The starting design is a 93-residue helical minibinder that lays a phenylalanine-rich face against an HTH arsR-type domain-containing protein. The structures and outcomes here all come from prediction, and none is a lab measurement.

Target: MKHDVISALCNPVRLKLILCLARKSKNVQELIHTCGLSQSAVSQHLNKLRKAGLVKDRKEGLFIYYSLKYPKTAKIAEMVIKFTKEIRNEKQ

Starting binder: SDDEDDDLDFDFDDFPALKAAVAAFFAMFQFEPPPDKSVWSSFIKEFKSLRQTNPNSPKIDEVLDVLEKVKDADSDDEVEKLADDFFDKVFNQ

Predicted starting complex, target first:
Amino acid sequence: MKHDVISALCNPVRLKLILCLARKSKNVQELIHTCGLSQSAVSQHLNKLRKAGLVKDRKEGLFIYYSLKYPKTAKIAEMVIKFTKEIRNEKQ
Amino acid sequence: SDDEDDDLDFDFDDFPALKAAVAAFFAMFQFEPPPDKSVWSSFIKEFKSLRQTNPNSPKIDEVLDVLEKVKDADSDDEVEKLADDFFDKVFNQ
Repeated sequence: MKHDVISALCNPVRLKLILCLARKSKNVQELIHTCGLSQSAVSQHLNKLRKAGLVKDRKEGLFIYYSLKYPKTAKIAEMVIKFTKEIRNEKQ
Repeated sequence: SDDEDDDLDFDFDDFPALKAAVAAFFAMFQFEPPPDKSVWSSFIKEFKSLRQTNPNSPKIDEVLDVLEKVKDADSDDEVEKLADDFFDKVFNQ
């Protein structure tokens, strides 16, 4: 359970998706546009986040919208991204 | 180049840093029940190991500082305040 969440967060693309969902729900097309990711990357990683219980979905008309189940997940993602980016920059 | 400031594609050779940060930061903000001192001690050991391969990293030292304070906290409210202050001081400002 906790290991599934940690594993789901240990991926830079999934962390980026979490940040893209931080303020409001988005459908797949909006996530492709906002995150600059391919459709296959968005679909695969959203499914992993949903299965880990970090993202929820809602059908509205013909579209499926995704949102963070726990808003604090965005705080965690931002901290992880900044930390790993700073460590990488220090090695260069 | 110009778009790399927003690029979050980290190489897997940084995976130990990624995993250590995910585990520790998740525990600070989303853990119930709160971890005991042995769990915080294991995070501290992991970050000390990261410091051996990154000997001049101020960010690792900042994480170690908050982990030591959280380990010695007397209540869940103190842990939450330490974690929020750490986020605001280090990452939000």

The binder's second helix runs across the target's N- and C-terminal helices, with Val22, Phe25 and Phe29 on a greasy strip that includes target Ile6, Ile76, Met79, Val80 and Phe83. Phe87 and Phe91, in the binder's fifth helix, reach target Met79 as well, and salt bridges line the edges. Every substitution is in the binder, and each mutant is compared with the parent, the best design so far.

With F25G, F31L and V63Y, predicted affinity shows no real departure from the parent. Binder Phe25 covers target Met79, Val80 and Phe83, and glycine gives up nearly all of that. However, Tyr63 reaches target Met79 as well as Phe83, and Leu31 finds target Tyr70, Lys72 and Ile76 where Phe31 had no stable partner. These gains may offset the missing ring. The parent stays.

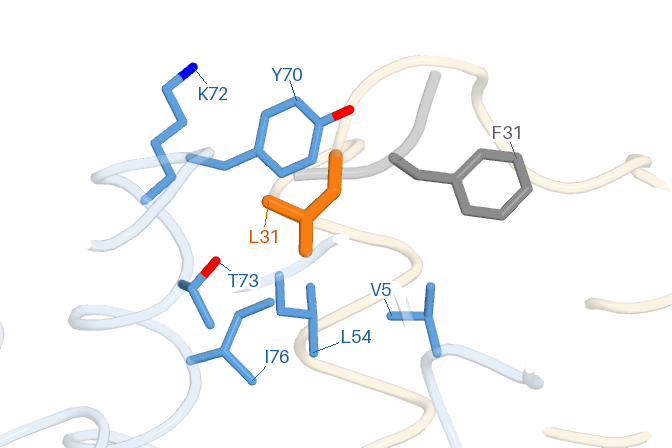
F31L near target Tyr70, Lys72 and Ile76, with the old binder overlaid on the new pose (old side chain gray, new orange, target blue). Throughout, dashed lines are the polar contacts of just the one model drawn; the text counts only contacts that most of the models share.

With L18F, N56R and K59H, predicted binding deteriorates sharply, and no reliable pose emerges. In the parent, Leu18 rests on target Cys10 and Thr84, Lys59 lies along target Phe83 and Glu86, and Asn56 only grazes target Glu90. A ring at 18 might crowd its site, but the three effects can't be separated.

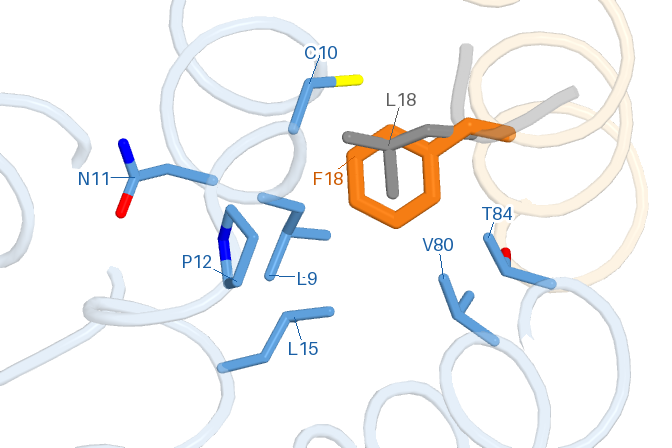
L18F beside target Leu9, Cys10 and Thr84.

For the F25Y and F29T mutant, computed affinity declines steeply, again without a dependable pose. The parent's two rings cover the target from Lys75 to Phe83. Tyrosine brings a hydroxyl to a nonpolar site and threonine is much shorter than phenylalanine, so either could disturb the packing.

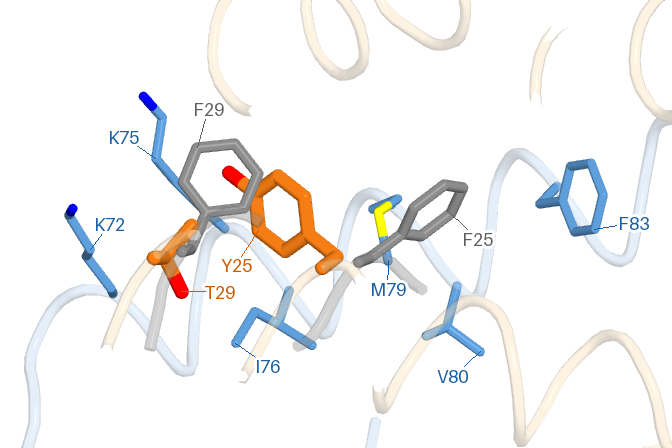
F25Y and F29T near target Ile76, Met79, Val80 and Phe83.

F29D with F91Q greatly reduces predicted engagement, leaving the binder's placement uncertain. Both original rings touch target Met79, with Phe29 also on target Lys75 and Ile76, and Phe91 on target Lys82 and Phe83. Polar replacements would probably cover that methionine poorly from both sides.

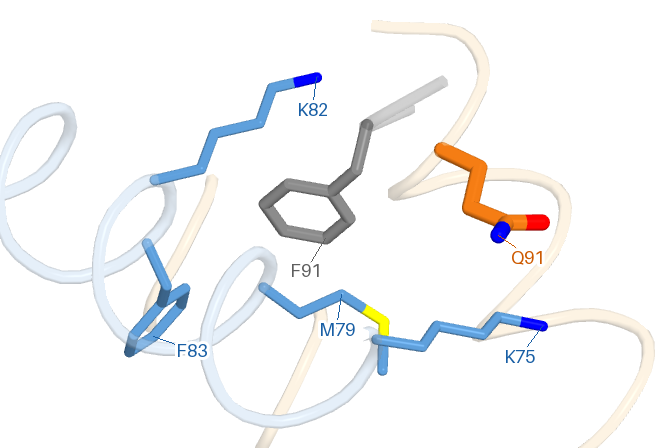
F91Q near target Met79, Lys82 and Phe83.

After F25M and P58K, modelled affinity is much diminished. Binder Met25 keeps target Met79 and Val80 but loses Phe83, while position 58 just brushes target Glu90 as either proline or lysine. Unlike the glycine mutant, this one has no added bulk at 63 to help cover target Phe83. That may matter, as may replacing a proline at the start of a helix.

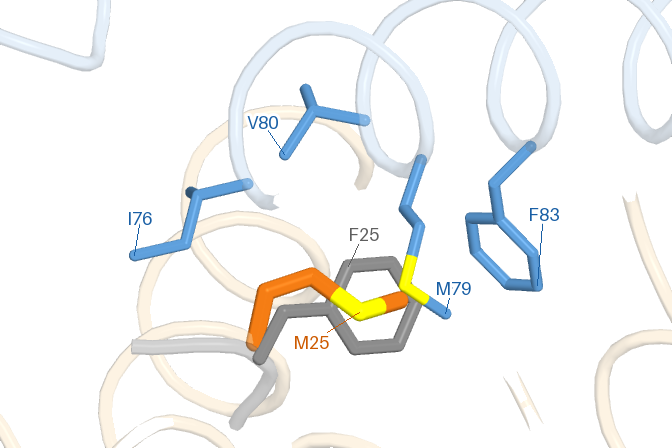
F25M among target Ile76, Met79, Val80 and Phe83.

The D11Q and F87W pair is predicted to compromise affinity severely. Binder Trp87 keeps the phenylalanine's partners, target Lys75, Glu78 and Met79, and adds Lys82, while Gln11 loses a faint touch on target Arg88. Elsewhere, binder Phe26 leaves target Ile76 and binder Ile60 leaves target Phe83. The larger ring may gain local contact at the expense of the overall fit.

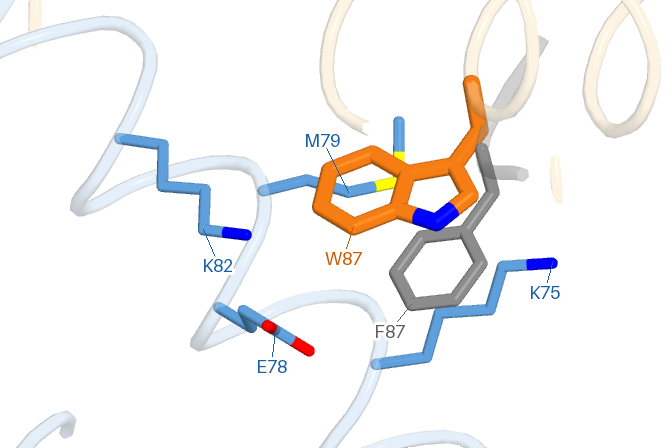
F87W against target Lys75, Glu78, Met79 and Lys82.

D11R with F15W brings a large predicted decline, with no trustworthy pose. Binder Asp11 sits at the edge of target Arg88, so an arginine there could be repelled. Tryptophan may also be too bulky where binder Phe15 meets target Cys10.

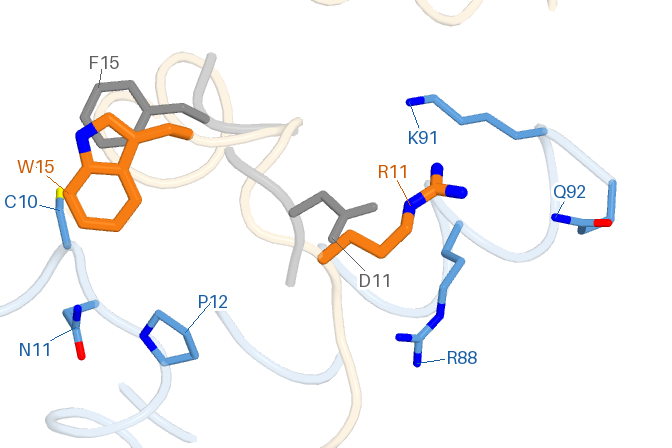
F15W and D11R near target Cys10, Pro12, Arg88 and Lys91.

With F29K and F87L, modelled binding deteriorates badly and the complex is uncertain. Both parent rings lie on target Lys75 and Met79. Lysine would put a like charge beside the former, and leucine offers less surface to the latter, so both are plausible culprits.

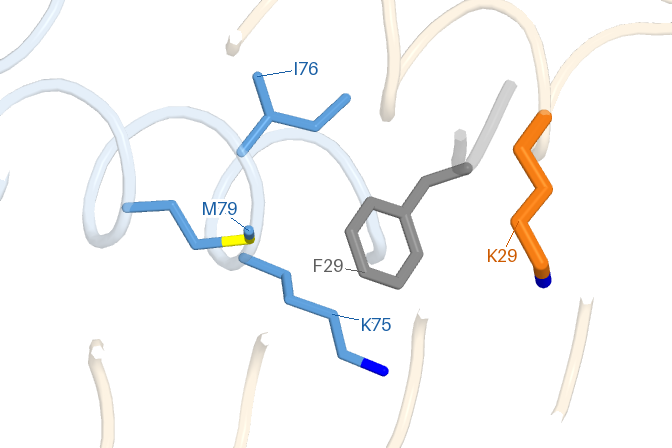
F29K overlaid on the parent's pose, near target Lys75, Ile76 and Met79.

For the L8A and F87Y mutant, predicted affinity improves. Binder Tyr87 retains the ring's packing on target Lys75, Glu78 and Met79 and adds a hydrogen bond to Glu78. Tyrosine seems to suit this partly polar site, offering a donor without tryptophan's width. Ala8 gives up the leucine's hold on target Lys16 and Ile81 and only skims target Asn11. The hydrogen bond is an attractive explanation, though neither substitution is tested alone. This mutant becomes the parent.

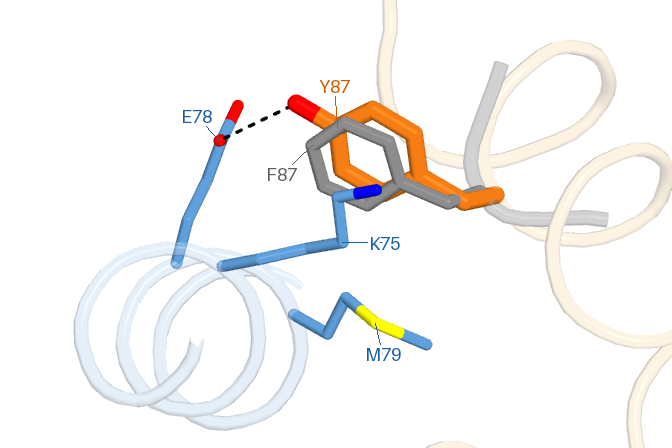
F87Y against target Lys75, Glu78 and Met79.

Adding D2L, D7L and K19R also improves predicted engagement. The two binder aspartates made little or no contact, whereas Leu2 settles on target Glu78, Ile81 and Lys82, and Leu7 on target Leu19. Arg19 keeps the lysine's contact with target Cys10 and extends to Ile6. Binder Asp6 also gains a salt bridge to target Lys85, and binder Phe10 picks up target Leu15 and Ile81. The leucines probably help anchor the acidic N-terminus on exposed nonpolar surface. All three substitutions carry forward into the new parent.

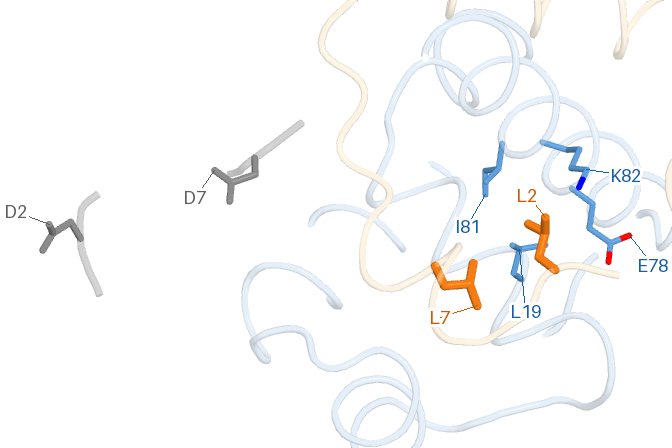
D2L and D7L near target Leu19, Glu78, Ile81 and Lys82, with the old binder overlaid on the new pose.

With E4V, F10L and S57A, computed affinity falls far below the parent's, and no convincing pose remains. Binder Glu4 has no lasting partner, but Phe10 sits among target Pro12, Leu15 and Ile81, and Ser57 hydrogen-bonds to target Glu90. Leucine may underfill the first site, and alanine has no hydroxyl for the second.

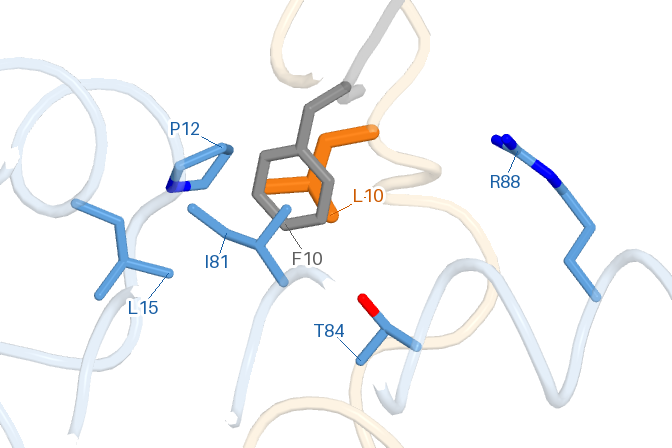
F10L among target Pro12, Leu15 and Ile81.

The D3N and D14E pair is predicted to weaken binding. Position 3 stays off the target either way. Binder Glu14 leans on target Arg88 instead of making the aspartate's salt bridge to Lys91, and binder Leu7 and Phe10 lose target Leu19 and Leu15, respectively. Keeping the charge may not suffice when the side chain grows longer.

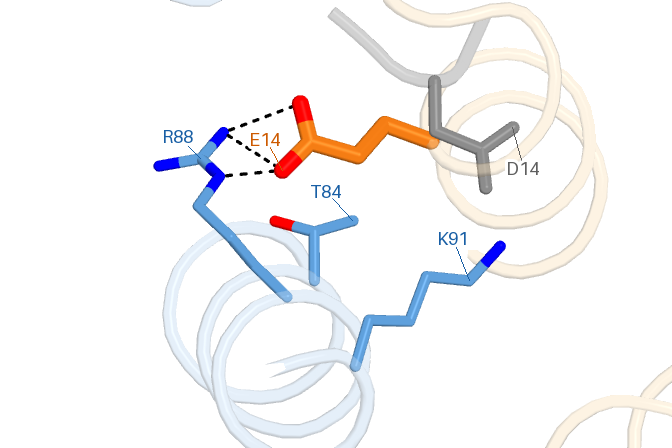
D14E near target Thr84, Arg88 and Lys91.

F12W, R19W and F31L together give a steep predicted decline and no credible pose. In this parent, Phe12 touches target Thr84, Arg19 covers target Ile6 and Cys10, and Phe31 is well seated on target Leu54, Tyr70, Lys72, Thr73 and Ile76. The tryptophans may be too large. F31L appeared earlier in a neutral mutant, though on a parent where that ring was not yet engaged.

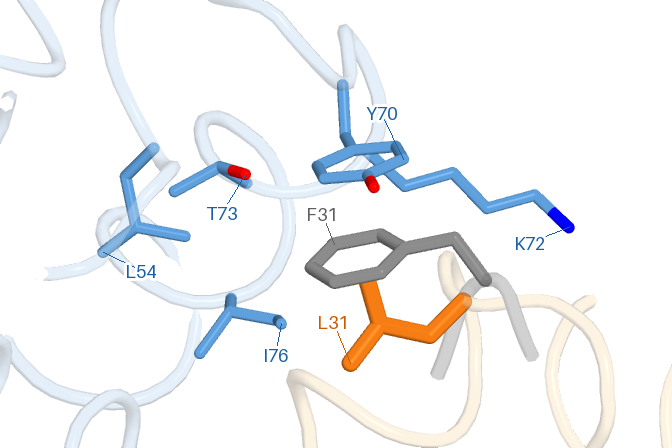
F31L overlaid on the parent's pose, near target Leu54, Tyr70 and Ile76.

With Q30L and N54F, predicted binding holds steady. Both original side chains hardly reach the target, while Leu30 meets target Tyr70 and Ile76, and Phe54 meets target Ile87 and Lys91. In exchange, binder Phe31 loses target Tyr70 and Lys72, and binder Asp14 loses its bridge to target Lys91. The new side chains seem to compete with existing ones for the same surface, and the parent is kept.

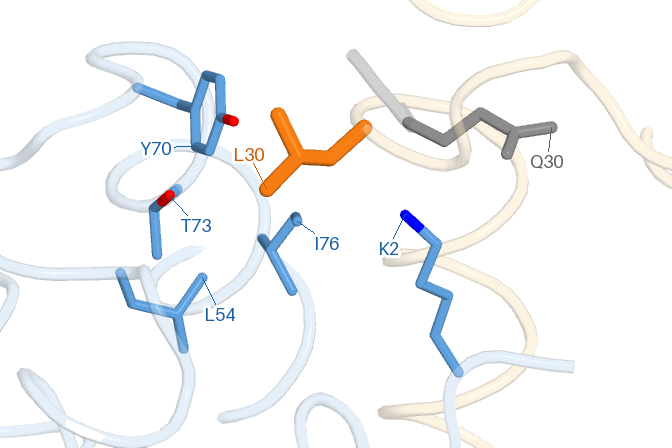
Q30L near target Tyr70, Thr73 and Ile76.

For F25D with S57P, modelled affinity drops heavily and the binder has no clear placement. Aspartate would bury a charge against target Met79, Val80 and Phe83, which is usually costly. Proline also removes the binder hydroxyl that bonds to target Glu90.

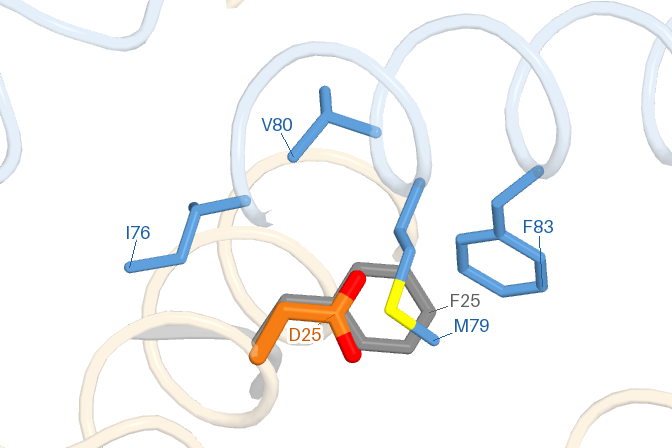
F25D facing target Ile76, Met79, Val80 and Phe83.

D3N with D61S leaves predicted engagement comparable to the parent's, so neither is adopted. Neither position holds the target before or after. This makes D14E the likelier cause of the earlier decline with D3N.

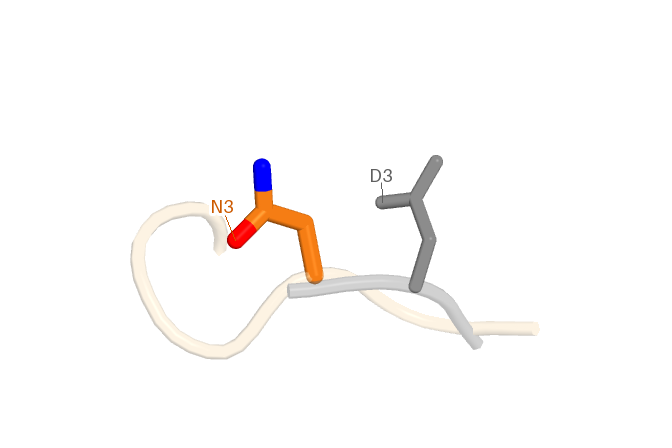
D3N, with no target residue close enough to show.

After A17Q and S57N, computed affinity is diminished. Binder Gln17 loses the alanine's light touch on target Thr84, and Asn57 only grazes target Ile87 and Glu90, without the serine's hydrogen bond. Binder Asp11 and Asp14 also lose their links to target Arg88 and Lys91, suggesting that this polar edge loosens as a unit.

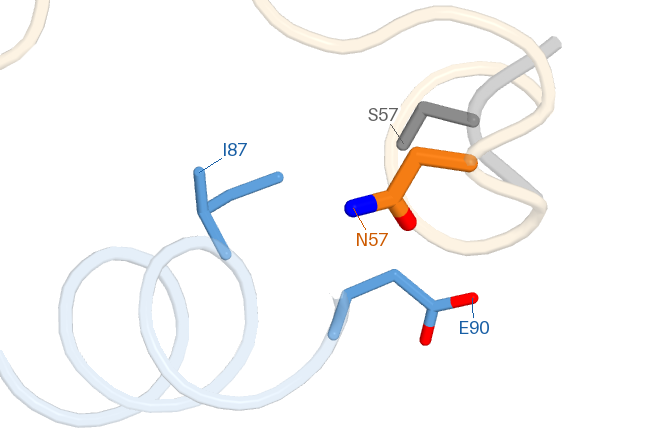
S57N near target Ile87 and Glu90.

The F29D and K59L pair is expected to cost a great deal of affinity. Binder Asp29 keeps only target Ile76, dropping Lys75 and Met79. Leu59 lies on target Lys82, Phe83 and Glu86 but cannot make the lysine's salt bridge to Glu86. The binder shifts and sheds some N-terminal contacts. As in the other mutants at 29, losing the ring probably contributes.

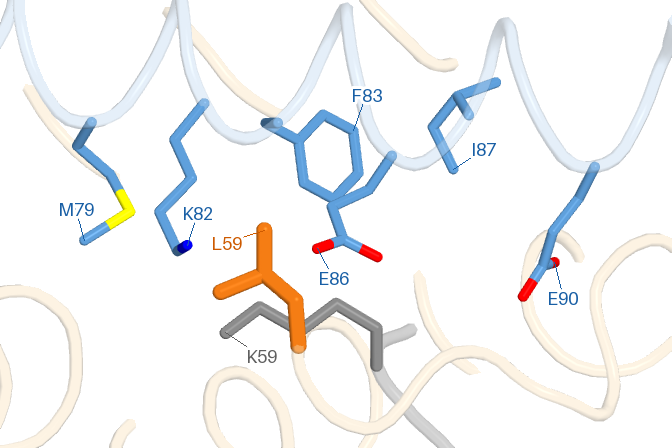
K59L near target Lys82, Phe83 and Glu86.

V22A, F25A and E80K produce a large predicted decline. Binder Val22 spans target Ile6, Leu9, Cys10 and Val80, but alanine reaches only Leu9. Ala25 retains only target Met79, and Lys80 loses the glutamate's slight contact with target Lys72. The two alanines likely hollow out the middle of the interface, with nothing added to fill it.

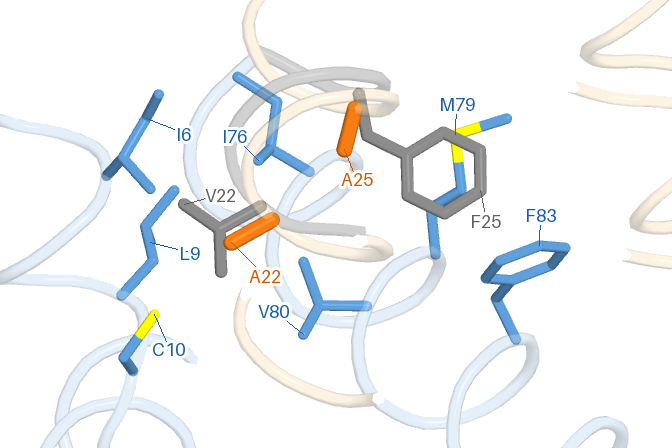
V22A and F25A near target Leu9, Met79, Val80 and Phe83.

The best design overall carries D2L, D7L, L8A, K19R and F87Y. It is predicted to bind far better than the start, and its modelled interface is confident.

Final binder: SLDEDDLADFDFDDFPALRAAVAAFFAMFQFEPPPDKSVWSSFIKEFKSLRQTNPNSPKIDEVLDVLEKVKDADSDDEVEKLADDFYDKVFNQ

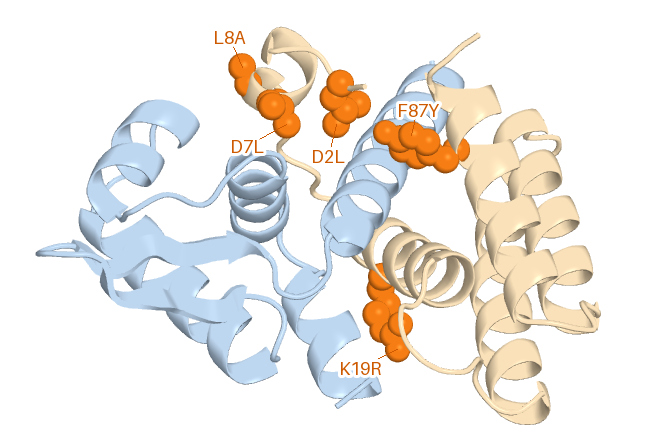
The final complex, with the target pale blue, the binder pale orange and side chains that differ from the start as orange spheres.

For this target, the predictions favor a well-filled nonpolar core over target Ile6, Cys10, Ile76, Met79, Val80 and Phe83. The binder supplies it through Val22 and phenylalanines at 25, 29 and 91, flanked by Phe10 and Phe31. Further out, they favor Tyr87 for packing and hydrogen bonding at target Glu78, leucines at 2 and 7 for target Ile81 and Leu19, and Arg19 across target Ile6 and Cys10. At the polar edge, they favor keeping binder Asp14, Ser57 and Lys59 paired with target Lys91, Glu90 and Glu86, respectively.

The predictions argue against charged or polar side chains in the core, shrinking it without refilling the space, and swapping in tryptophans. Extra hydrophobes that merely displace existing contacts bring no predicted gain. Since every mutant combines substitutions, these preferences are firmer for groups of positions than for any single residue.